# Antibody Fv variants against an Actinomycetes excisionase-family protein

Target, an excisionase-family DNA binding domain-containing protein from Actinomycetes: MERKVMLAPRWYTMAQVAELLGYSVAKVKTLVYSGELRSLKDGGNRRILPQWVDEYVERKAAEPEALELVG

Starting Fv, with heavy chain (HC) and light chain (LC) each numbered sequentially: VH: EVQLEESGPELVRPGTSVKISCKASGYTFTSYLMGWVKQRPGHGFEWIGDIYPATGISTNNEKFRGKAILTADTSSSTAYMQLSSLTSEDSAVYFCAREDVDTGSFDYWGQGTSVTVSS VL: DIVLTQAAFSNPVTLGASASISCRSSKSLVGYGGTLALYWYLQKPGQSPQLLIYQGSNRASGAPDRFSGSGSGTDFTLRISRVEAEDVGVYYCAQTRDESITFGGGTKLEIK

Predicted structure:
């Protein structure tokens, strides 16, 4: 893949958030549609500020760890 | 066992509306997205949109804005799609399909609802 | 939208032989961490689609182990070893790299 100059986006799309967090787009849709990840609807487009992604990550990091079964 | 049961075939006239139901069982209806897909000979499959039943929030493929309205009734575990201003191009088989949030796949599909728009 | 291209027909195969079905994407389907957002579905005659392969190469629950998926960012292959009569149908690739989900045109598997 060629190296390219990247401008910092002022908004993320749900697909970009999925890439950033390592989630499926379906998972991000669920987070956005439930309100767990803050978003703004601009016409037909969902927009997520970078700070809202950071806030989500901080909330998830602050949750008590649950016992998990590695599958 | 996960099952999605769609409403029966529809024969309708141009310019009218139709509402297709998709009753879910065997899983927590409010925990998964429900997608809708159109299948027409010569056009393959087209994704119409999806809905999160717990909140009723949905997104349509831009091609179907104004054509399809997605809703859900959590008390009956039923998703709905209403198609409006029907034309012959809306004649198709319509599927509901559950979207697995972990894999992103459509892992369970309804049996399909045939809609025929005749003049 | 991301366009997925498939040939409409596979070469007819003899029962027990191998078949390969190709899907080409107009854009890379590689997500964060290298995950491939490419899926394979089979629609048998008169039936609803069923999931065979998710995320490029993982077999769905219930998919026979003779089905395998492989590929790189834009070129994907579904392989069917030891084709059986029940494998007859149309095979579709689909992508979830974007918010809009799109499907290939489908490839019909024929047995001679």
């Amino acid at each position: 893949m060629e190296r390219k100059v990247m401008l910092a986006p002022r908004w993320y799309t749900m697909a970009q958030v999925a890439e950033l967090l390592g989630y499926s787009v379906a998972k991000v849709k669920t987070l956005v549609y439930s309100g767990e990840l803050r978003s703004l609807k601009d016409g037909g487009n969902r927009r997520i500020l970078p700070q809202w992604v950071d806030e989500y990550v901080e909330r998830k990091a602050a949750e008590p760890e649950a016992l998990e079964l590695v599958g | 066992e996960v099952q999605l049961e769609e409403s029966g075939p529809e024969l309708v006239r141009p310019g009218t509306s139709v509402k297709i139901s998709c009753k879910a069982s065997g899983y927590t209806f409010t925990s998964y997205l429900m997608g809708w897909v159109k299948q027409r000979p010569g056009h393959g499959f087209e994704w119409i949109g999806d809905i999160y039943p717990a909140t009723g929030i949905s997104t349509n493929n831009e091609k179907f804005r104004g054509k399809a309205i997605l809703t859900a009734d959590t008390s009956s575990s039923t998703a709905y799609m209403q198609l409006s201003s029907l034309t012959s191009e809306d004649s198709a088989v319509y599927f509901c399909a559950r979207e697995d949030v972990d894999t992103g796949s459509f892992d369970y599909w309804g049996q399909g609802t045939s809609v025929t728009v005749s003049s | 939208d991301i366009v997925l291209t498939q040939a409409a027909f596979s070469n007819p195969v003899t029962l027990g032989a191998s078949a390969s079905i190709s899907c080409r994407s107009s854009k890379s389907l590689v997500g964060y961490g290298g995950t491939l957002a490419l899926y394979w579905y089979l629609q048998k005659p008169g039936q609803s689609p069923q999931l065979l392969i998710y995320q490029g190469s993982n077999r769905a629950s219930g998919a026979p182990d003779r089905f395998s998926g492989s590929g790189s960012g834009t070129d994907f292959t579904l392989r069917i070893s030891r084709v059986e009569a029940e494998d007859v149908g149309v095979y579709y690739c689909a992508q979830t790299r974007d918010e809009s989900i799109t499907f290939g045109g489908g490839t019909k598997l024929e047995i001679k």

All structures and outcomes here are computed predictions, and none has been tested experimentally.

Variant 1. The edits are HC Asp50Gly in CDR-H2 and LC Tyr32Lys in CDR-L1. Asp50 forms a salt bridge with target Lys29, and Tyr32 lies against target Glu19 and Gly22. Predicted affinity goes down, so the starting design remains the parent sequence. Gly50 only grazes target Tyr33, while Lys32 meets target Gly22 and Tyr23. CDR-H2 gains contacts elsewhere, but HC Leu33 and Tyr52 lose part of their hold on the target helix bearing Lys29. The missing salt bridge is a plausible cause, though the two edits are not separated.

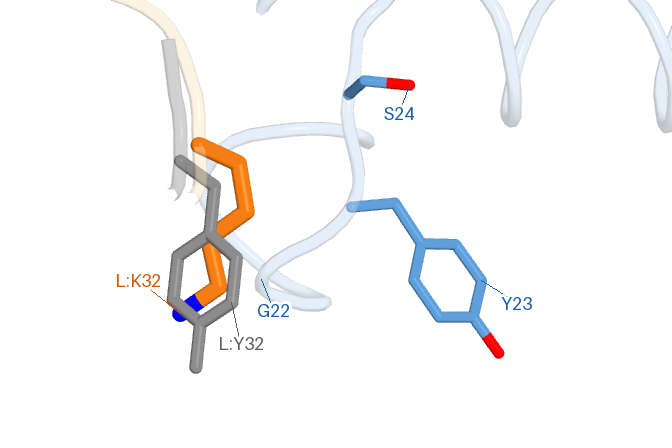
LC Tyr32Lys near target Gly22, Tyr23 and Ser24, with the old binder laid onto the new pose, the old side chain gray, the new one orange and target residues blue. These views use one predicted model apiece and draw its polar contacts as dashes; the text counts only contacts that most of the models share.

Variant 2. HC Tyr52Ile in CDR-H2 is paired with LC Glu99Gly in CDR-L3. Tyr52 covers target Thr30, Tyr33 and Ser34. Glu99 rests on target Met14 and hydrogen-bonds to its backbone, while its own backbone bonds to target Lys29. This variant is predicted to be a far worse binder than the parent sequence and is dropped. No reliable bound arrangement emerges. Losing either the broad aromatic surface or the glutamate's anchoring could be responsible.

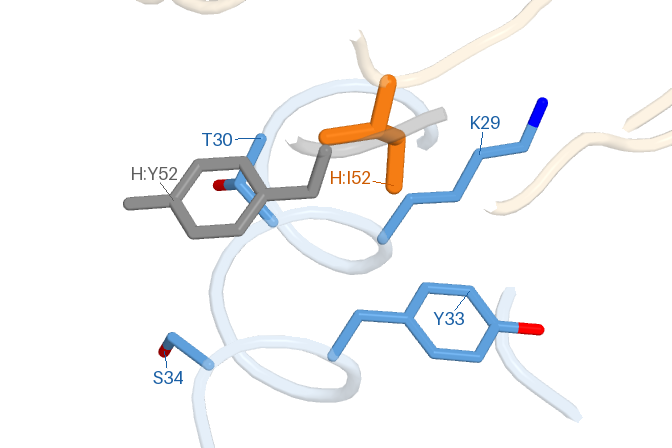
HC Tyr52Ile with target Lys29, Thr30, Tyr33 and Ser34.

Variant 3. HC Leu33Tyr in CDR-H1 comes with LC Glu99Ser. Leu33 sits against target Ala26, Lys29 and Tyr33, along one helix face, and Glu99 holds target Met14 and Lys29. The modelled grip on the target is much looser than before, and the parent sequence stays. Again the Fv cannot be placed with confidence. Tyrosine may crowd the helix, serine may be too short to reach the Met14 backbone, or both.

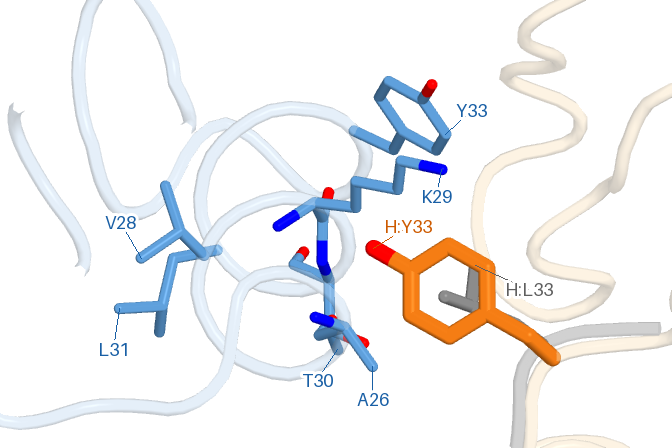
HC Leu33Tyr laid onto the earlier design's pose, with target Ala26, Val28, Lys29, Thr30, Leu31 and Tyr33.

Variant 4. LC Ala37Trp changes a CDR-L1 residue with no steady target contact. Against the target, the edit makes for a better predicted binder, and this becomes the parent sequence. Trp37 reaches Tyr23 and Ser24 in a target loop. HC Leu33 and Val101 gain target Thr30, and LC Glu99 adds a hydrogen bond to the target Ala15 backbone, although LC Tyr32 stops packing against Glu19. The large indole ring probably fills space that alanine leaves empty.

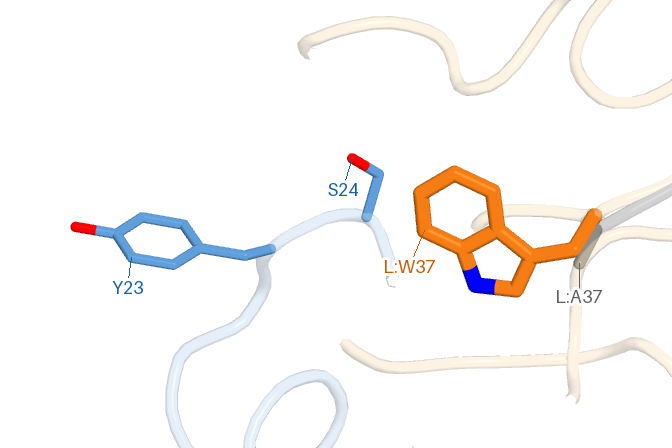
LC Ala37Trp with target Tyr23 and Ser24.

Variant 5. The edits are HC Asp50Glu and LC Ser100Lys. Asp50 is the salt-bridge partner of target Lys29, while Ser100 in CDR-L3 has no lasting contact. The variant's predicted binding outperforms the parent sequence, and both edits carry forward. Glu50 keeps the salt bridge and adds packing and a hydrogen bond with target Tyr33, while HC Val101 loses target Ala26. Lys100 stays clear of the target. Glutamate's extra reach is the likelier explanation, but neither edit is tested alone.

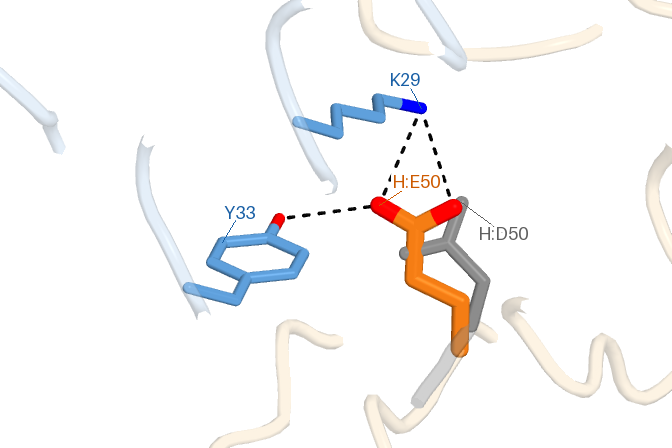
HC Asp50Glu with target Lys29 and Tyr33.

Variant 6. HC Ile57Val shortens a CDR-H2 side chain that leans on target Tyr33. Following the edit, the complex shows essentially unchanged predicted binding, so Ile57 stays. Valine makes the same contact, which suggests that isoleucine's extra carbon adds little.

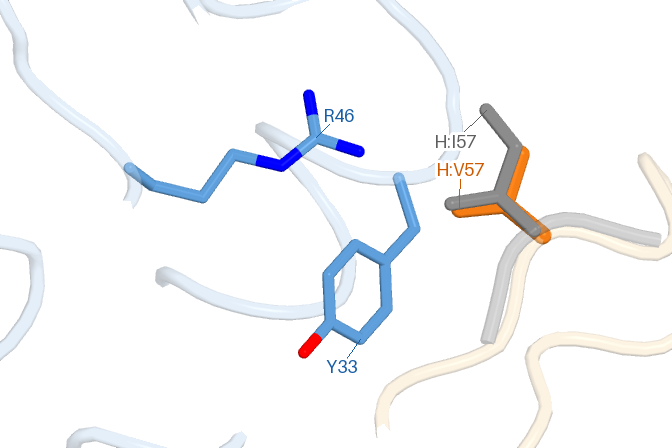
HC Ile57Val with target Tyr33 and Arg46.

Variant 7. LC Tyr32Ser is combined with LC Arg97Phe in CDR-L3. Tyr32 now touches target Gly22 and bonds to target Glu19 through its own backbone, and Arg97 forms a salt bridge with Glu19. Predicted affinity is flat, and neither edit is kept. Ser32 retains the backbone bond and adds a side-chain hydrogen bond to the Glu19 backbone, while Phe97 lies against Glu19. These contacts may offset the salt bridge, or the bridge may be worth little.

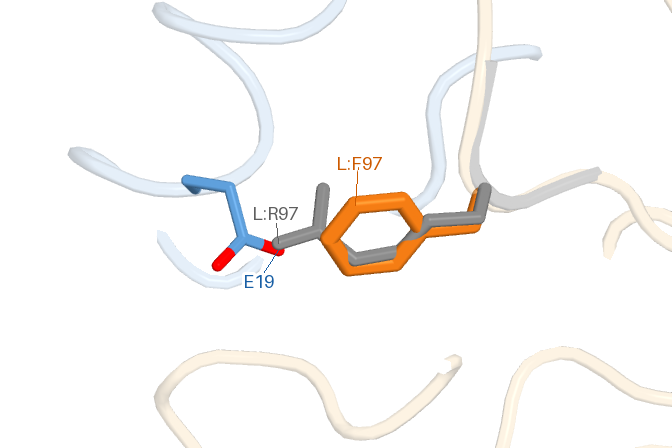
LC Arg97Phe with target Glu19.

Variant 8. LC Tyr32His replaces the ring that touches target Gly22, at a position whose backbone bonds to target Glu19. The variant is expected to bind about as well as the parent sequence and is not adopted. His32 keeps the bond and rests on Glu19 instead of Gly22. A main-chain bond needs no particular side chain, which may explain the tolerance.

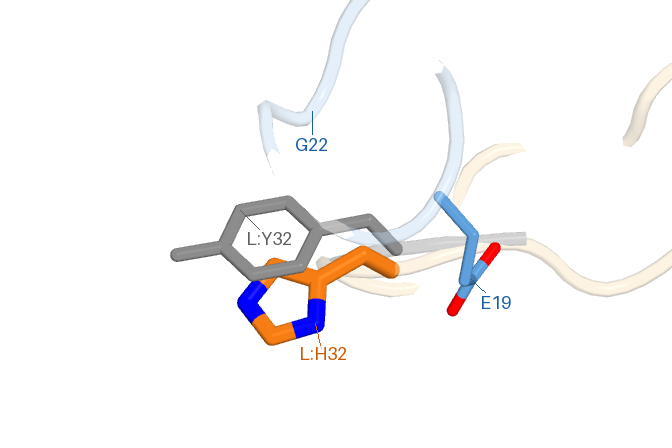
LC Tyr32His with target Glu19 and Gly22.

Variant 9. LC Arg97Phe alone replaces the arginine paired with target Glu19. The computed grip is no tighter or looser than before, and Arg97 stays. Phe97 only brushes target Ala15, Glu19 and Val25. With little replacing it, the salt bridge appears dispensable, perhaps because water competes for the charges.

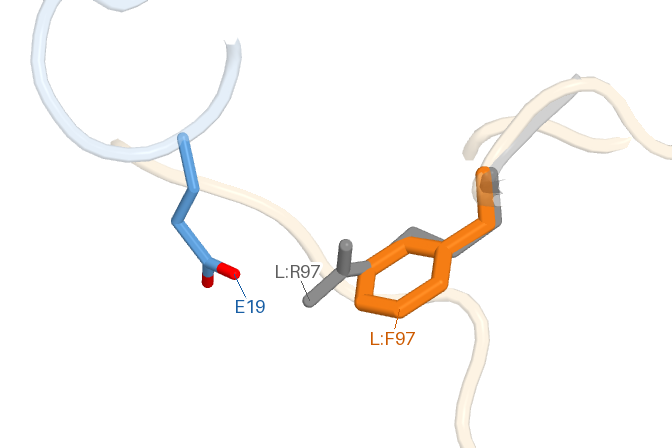
LC Arg97Phe with target Glu19.

Variant 10. HC Val101Ile in CDR-H3 accompanies LC Tyr32His. Val101 contacts target Lys27 and Thr30 and bonds to target Ser24 through its backbone, while Tyr32 meets target Glu19 and Gly22. The pair leaves predicted binding much the same, and the parent sequence stands. Both new residues reproduce the old contacts, so isoleucine seems to fit without reaching anything new.

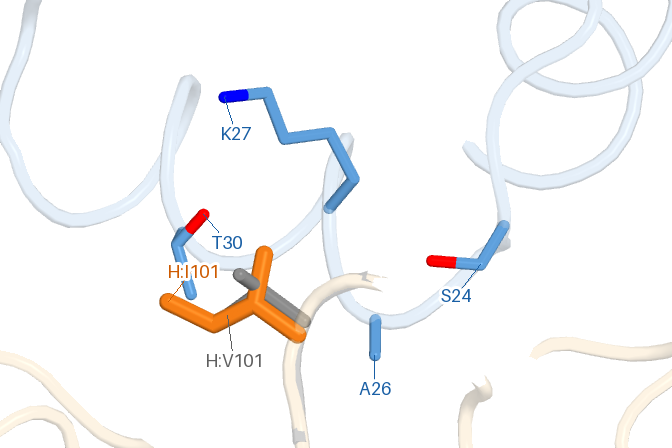
HC Val101Ile with target Ser24, Ala26, Lys27 and Thr30.

Variant 11. The edits are HC Asp100Ser in CDR-H3 and LC Glu99Asp. Asp100 only skims target Ala26. Glu99 lies against target Met14 and Ala15, hydrogen-bonds to both their backbones, and bonds to target Lys29 through its own. Predicted binding underperforms the parent sequence, which is retained. Ser100 remains marginal, while Asp99 loses the Met14 hydrogen bond and the Ala15 packing. HC Leu33 also loses target Ala26, and HC Val101 loses Thr30. Aspartate may be too short despite its matching charge, though the HC edit could contribute.

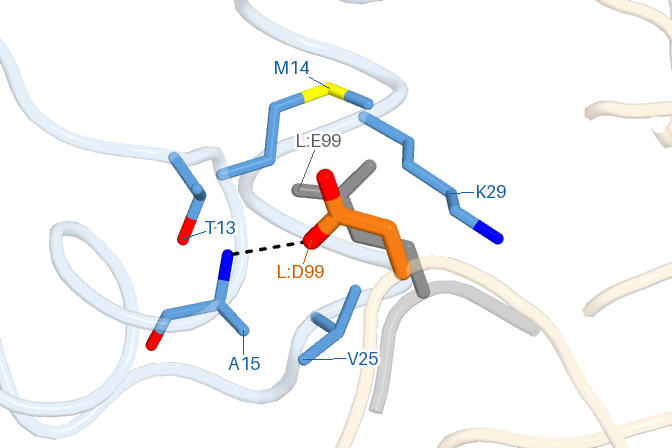
LC Glu99Asp with target Thr13, Met14, Ala15, Val25 and Lys29.

Variant 12. HC Leu33Phe is paired with LC Glu99Asn. Leu33 fits against target Ala26, Lys29 and Tyr33, and Glu99 holds target Met14, Ala15 and Lys29. Following these edits, the modelled complex shows severely impaired binding, and both are discarded. No dependable pose is found. As in variant 3, an aromatic at HC 33 coincides with a shorter, uncharged residue at LC 99, so crowding and lost anchoring cannot be told apart.

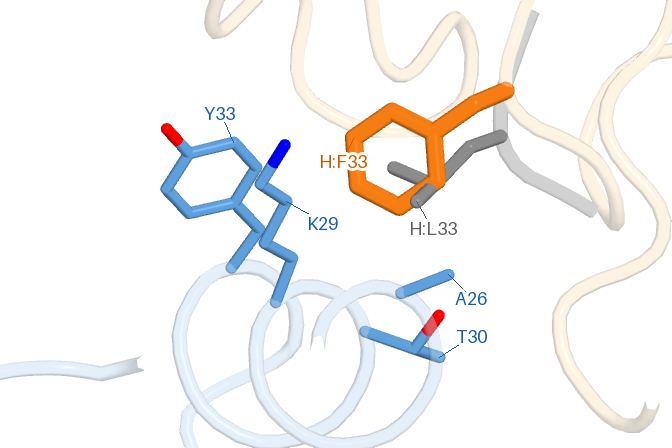
HC Leu33Phe with target Ala26, Lys29, Thr30 and Tyr33.

Variant 13. HC Glu99Leu in CDR-H3 comes with LC Arg97Ser. This HC glutamate rests on target Ala26, and Arg97 pairs with target Glu19. Predicted affinity holds level, so the parent sequence continues. Leu99 keeps the Ala26 contact and HC Val101 regains it, while Ser97 hardly reaches target Ala15 and Val25. The result again suggests that the Glu19 salt bridge is optional.

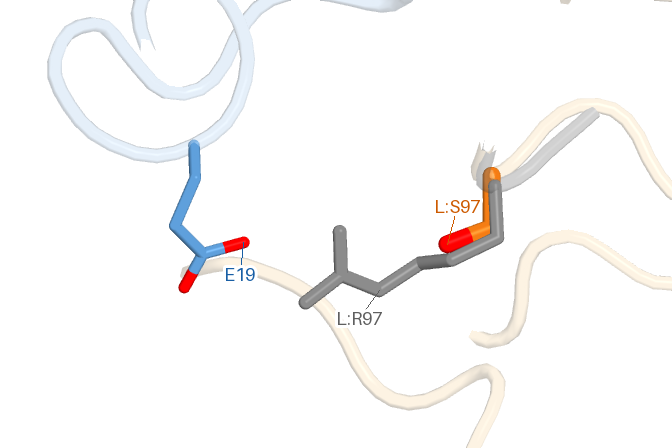
LC Arg97Ser with target Glu19.

Variant 14. LC Tyr32Ser alone removes the ring beside target Gly22, at the position bonded to target Glu19. The variant is predicted to be as good a binder as the parent sequence and is not carried forward. Ser32 keeps the backbone bond, packs against Glu19 and hydrogen-bonds to its main chain. This may roughly balance the lost Gly22 contact.

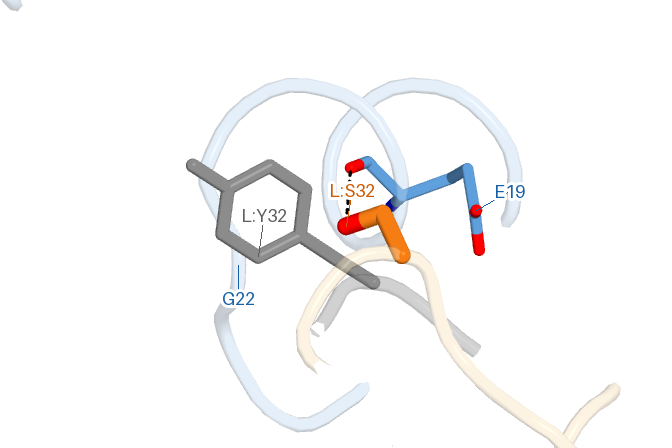
LC Tyr32Ser with target Glu19 and Gly22.

Variant 15. LC Tyr32Lys alone puts a positive charge in place of the tyrosine that meets target Glu19 and Gly22. The predicted grip is about the same as before, and Tyr32 stays. Lys32 keeps only the backbone bond and forms no salt bridge with Glu19. This tolerance points toward HC Asp50Gly as the trouble in variant 1, although the parent sequence has since changed.

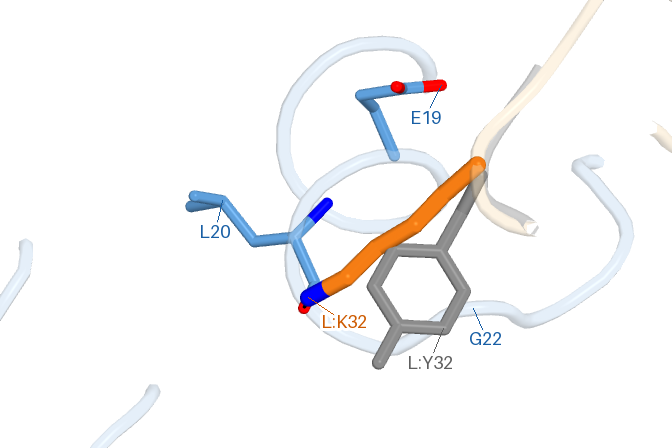
LC Tyr32Lys with target Glu19, Leu20 and Gly22.

Variant 16. HC Glu99Gln is combined with LC Tyr32Ser. The glutamate contacts target Ala26, and the tyrosine contacts target Glu19 and Gly22. Together they make for a better predicted binder, which becomes the parent sequence. Gln99 still rests on Ala26, and Ser32 repeats its contacts from variant 14. Because serine alone changes little, the gain probably needs Gln99, by itself or in combination. The contacts do not show why. Shedding a charge beside alanine might help, but the equally uncharged leucine brings no net gain in variant 13.

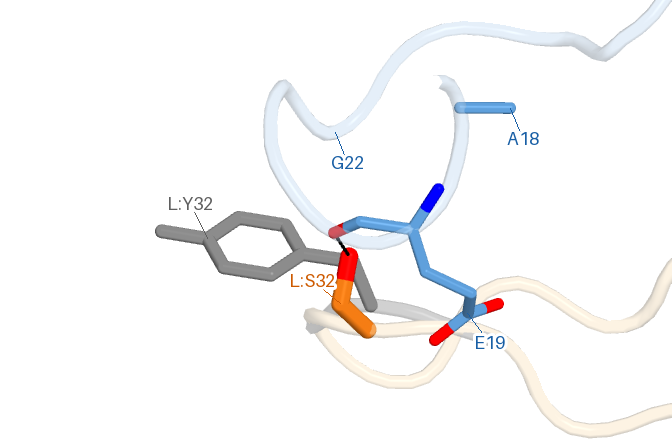
LC Tyr32Ser with target Ala18, Glu19 and Gly22.

Variant 17. The edits are HC Tyr52Trp and LC Ser32Gly. Tyr52 covers target Thr30, Tyr33 and Ser34, and Ser32 packs and hydrogen-bonds with target Glu19. Predicted binding parallels the parent sequence, and neither edit is kept. Trp52 holds Thr30 and Tyr33 but not Ser34, while Gly32 scarcely meets Glu19. A larger aromatic seems acceptable at HC 52, and even the bonds at LC 32 may matter little.

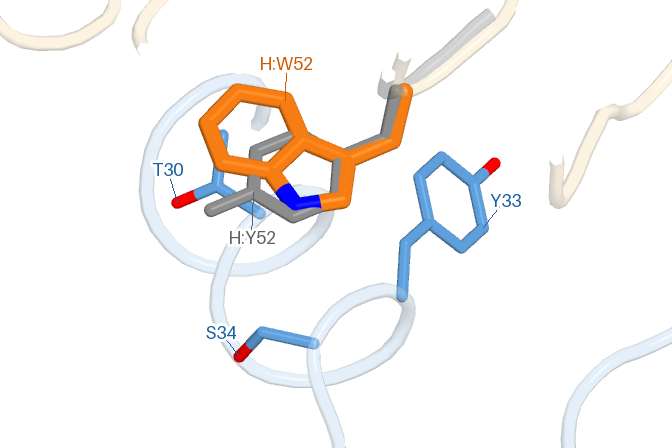
HC Tyr52Trp with target Thr30, Tyr33 and Ser34.

The best design overall is variant 16, carrying HC Asp50Glu and Glu99Gln with LC Tyr32Ser, Ala37Trp and Ser100Lys. It is predicted to bind far better than the starting design, with a confidently modelled interface.

Final sequence: VH: EVQLEESGPELVRPGTSVKISCKASGYTFTSYLMGWVKQRPGHGFEWIGEIYPATGISTNNEKFRGKAILTADTSSSTAYMQLSSLTSEDSAVYFCARQDVDTGSFDYWGQGTSVTVSS VL: DIVLTQAAFSNPVTLGASASISCRSSKSLVGSGGTLWLYWYLQKPGQSPQLLIYQGSNRASGAPDRFSGSGSGTDFTLRISRVEAEDVGVYYCAQTRDEKITFGGGTKLEIK

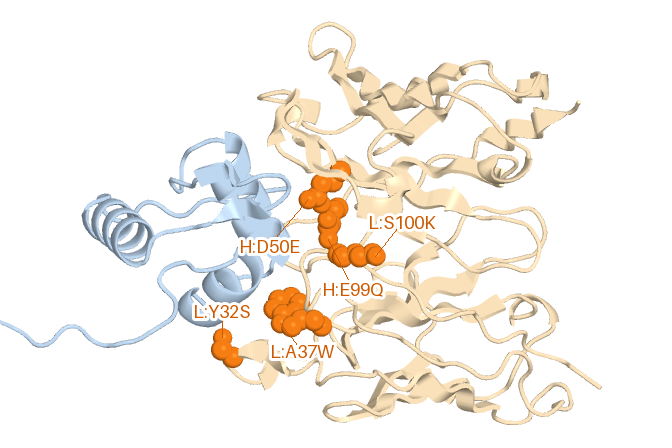
The whole final complex, with the target pale blue, the binder pale orange and side chains that differ from the start as orange spheres.

The predictions favor a binder that covers the target helix from Ala26 to Ser34. There they favor leucine at HC 33, an aromatic at HC 52, and glutamate at HC 50 to engage both target Lys29 and Tyr33. HC Thr55 and Thr59 add hydrogen bonds to Tyr33. Valine or isoleucine serves at HC 57 and 101, and glutamine at HC 99 is favored alongside LC Ser32.

On the LC, the predictions favor tryptophan at 37 against target Tyr23 and Ser24, the only gain traced to a single edit. They also favor keeping glutamate at 99, where it reaches the backbone of target Met14 and Ala15. LC 32 and 97, facing target Glu19, accept varied side chains.

The changes to avoid are shortening LC Glu99, placing an aromatic at HC 33, removing the acid at HC 50 and removing the ring at HC 52. Each appears only in paired edits predicted to bind worse, so its individual cost is uncertain.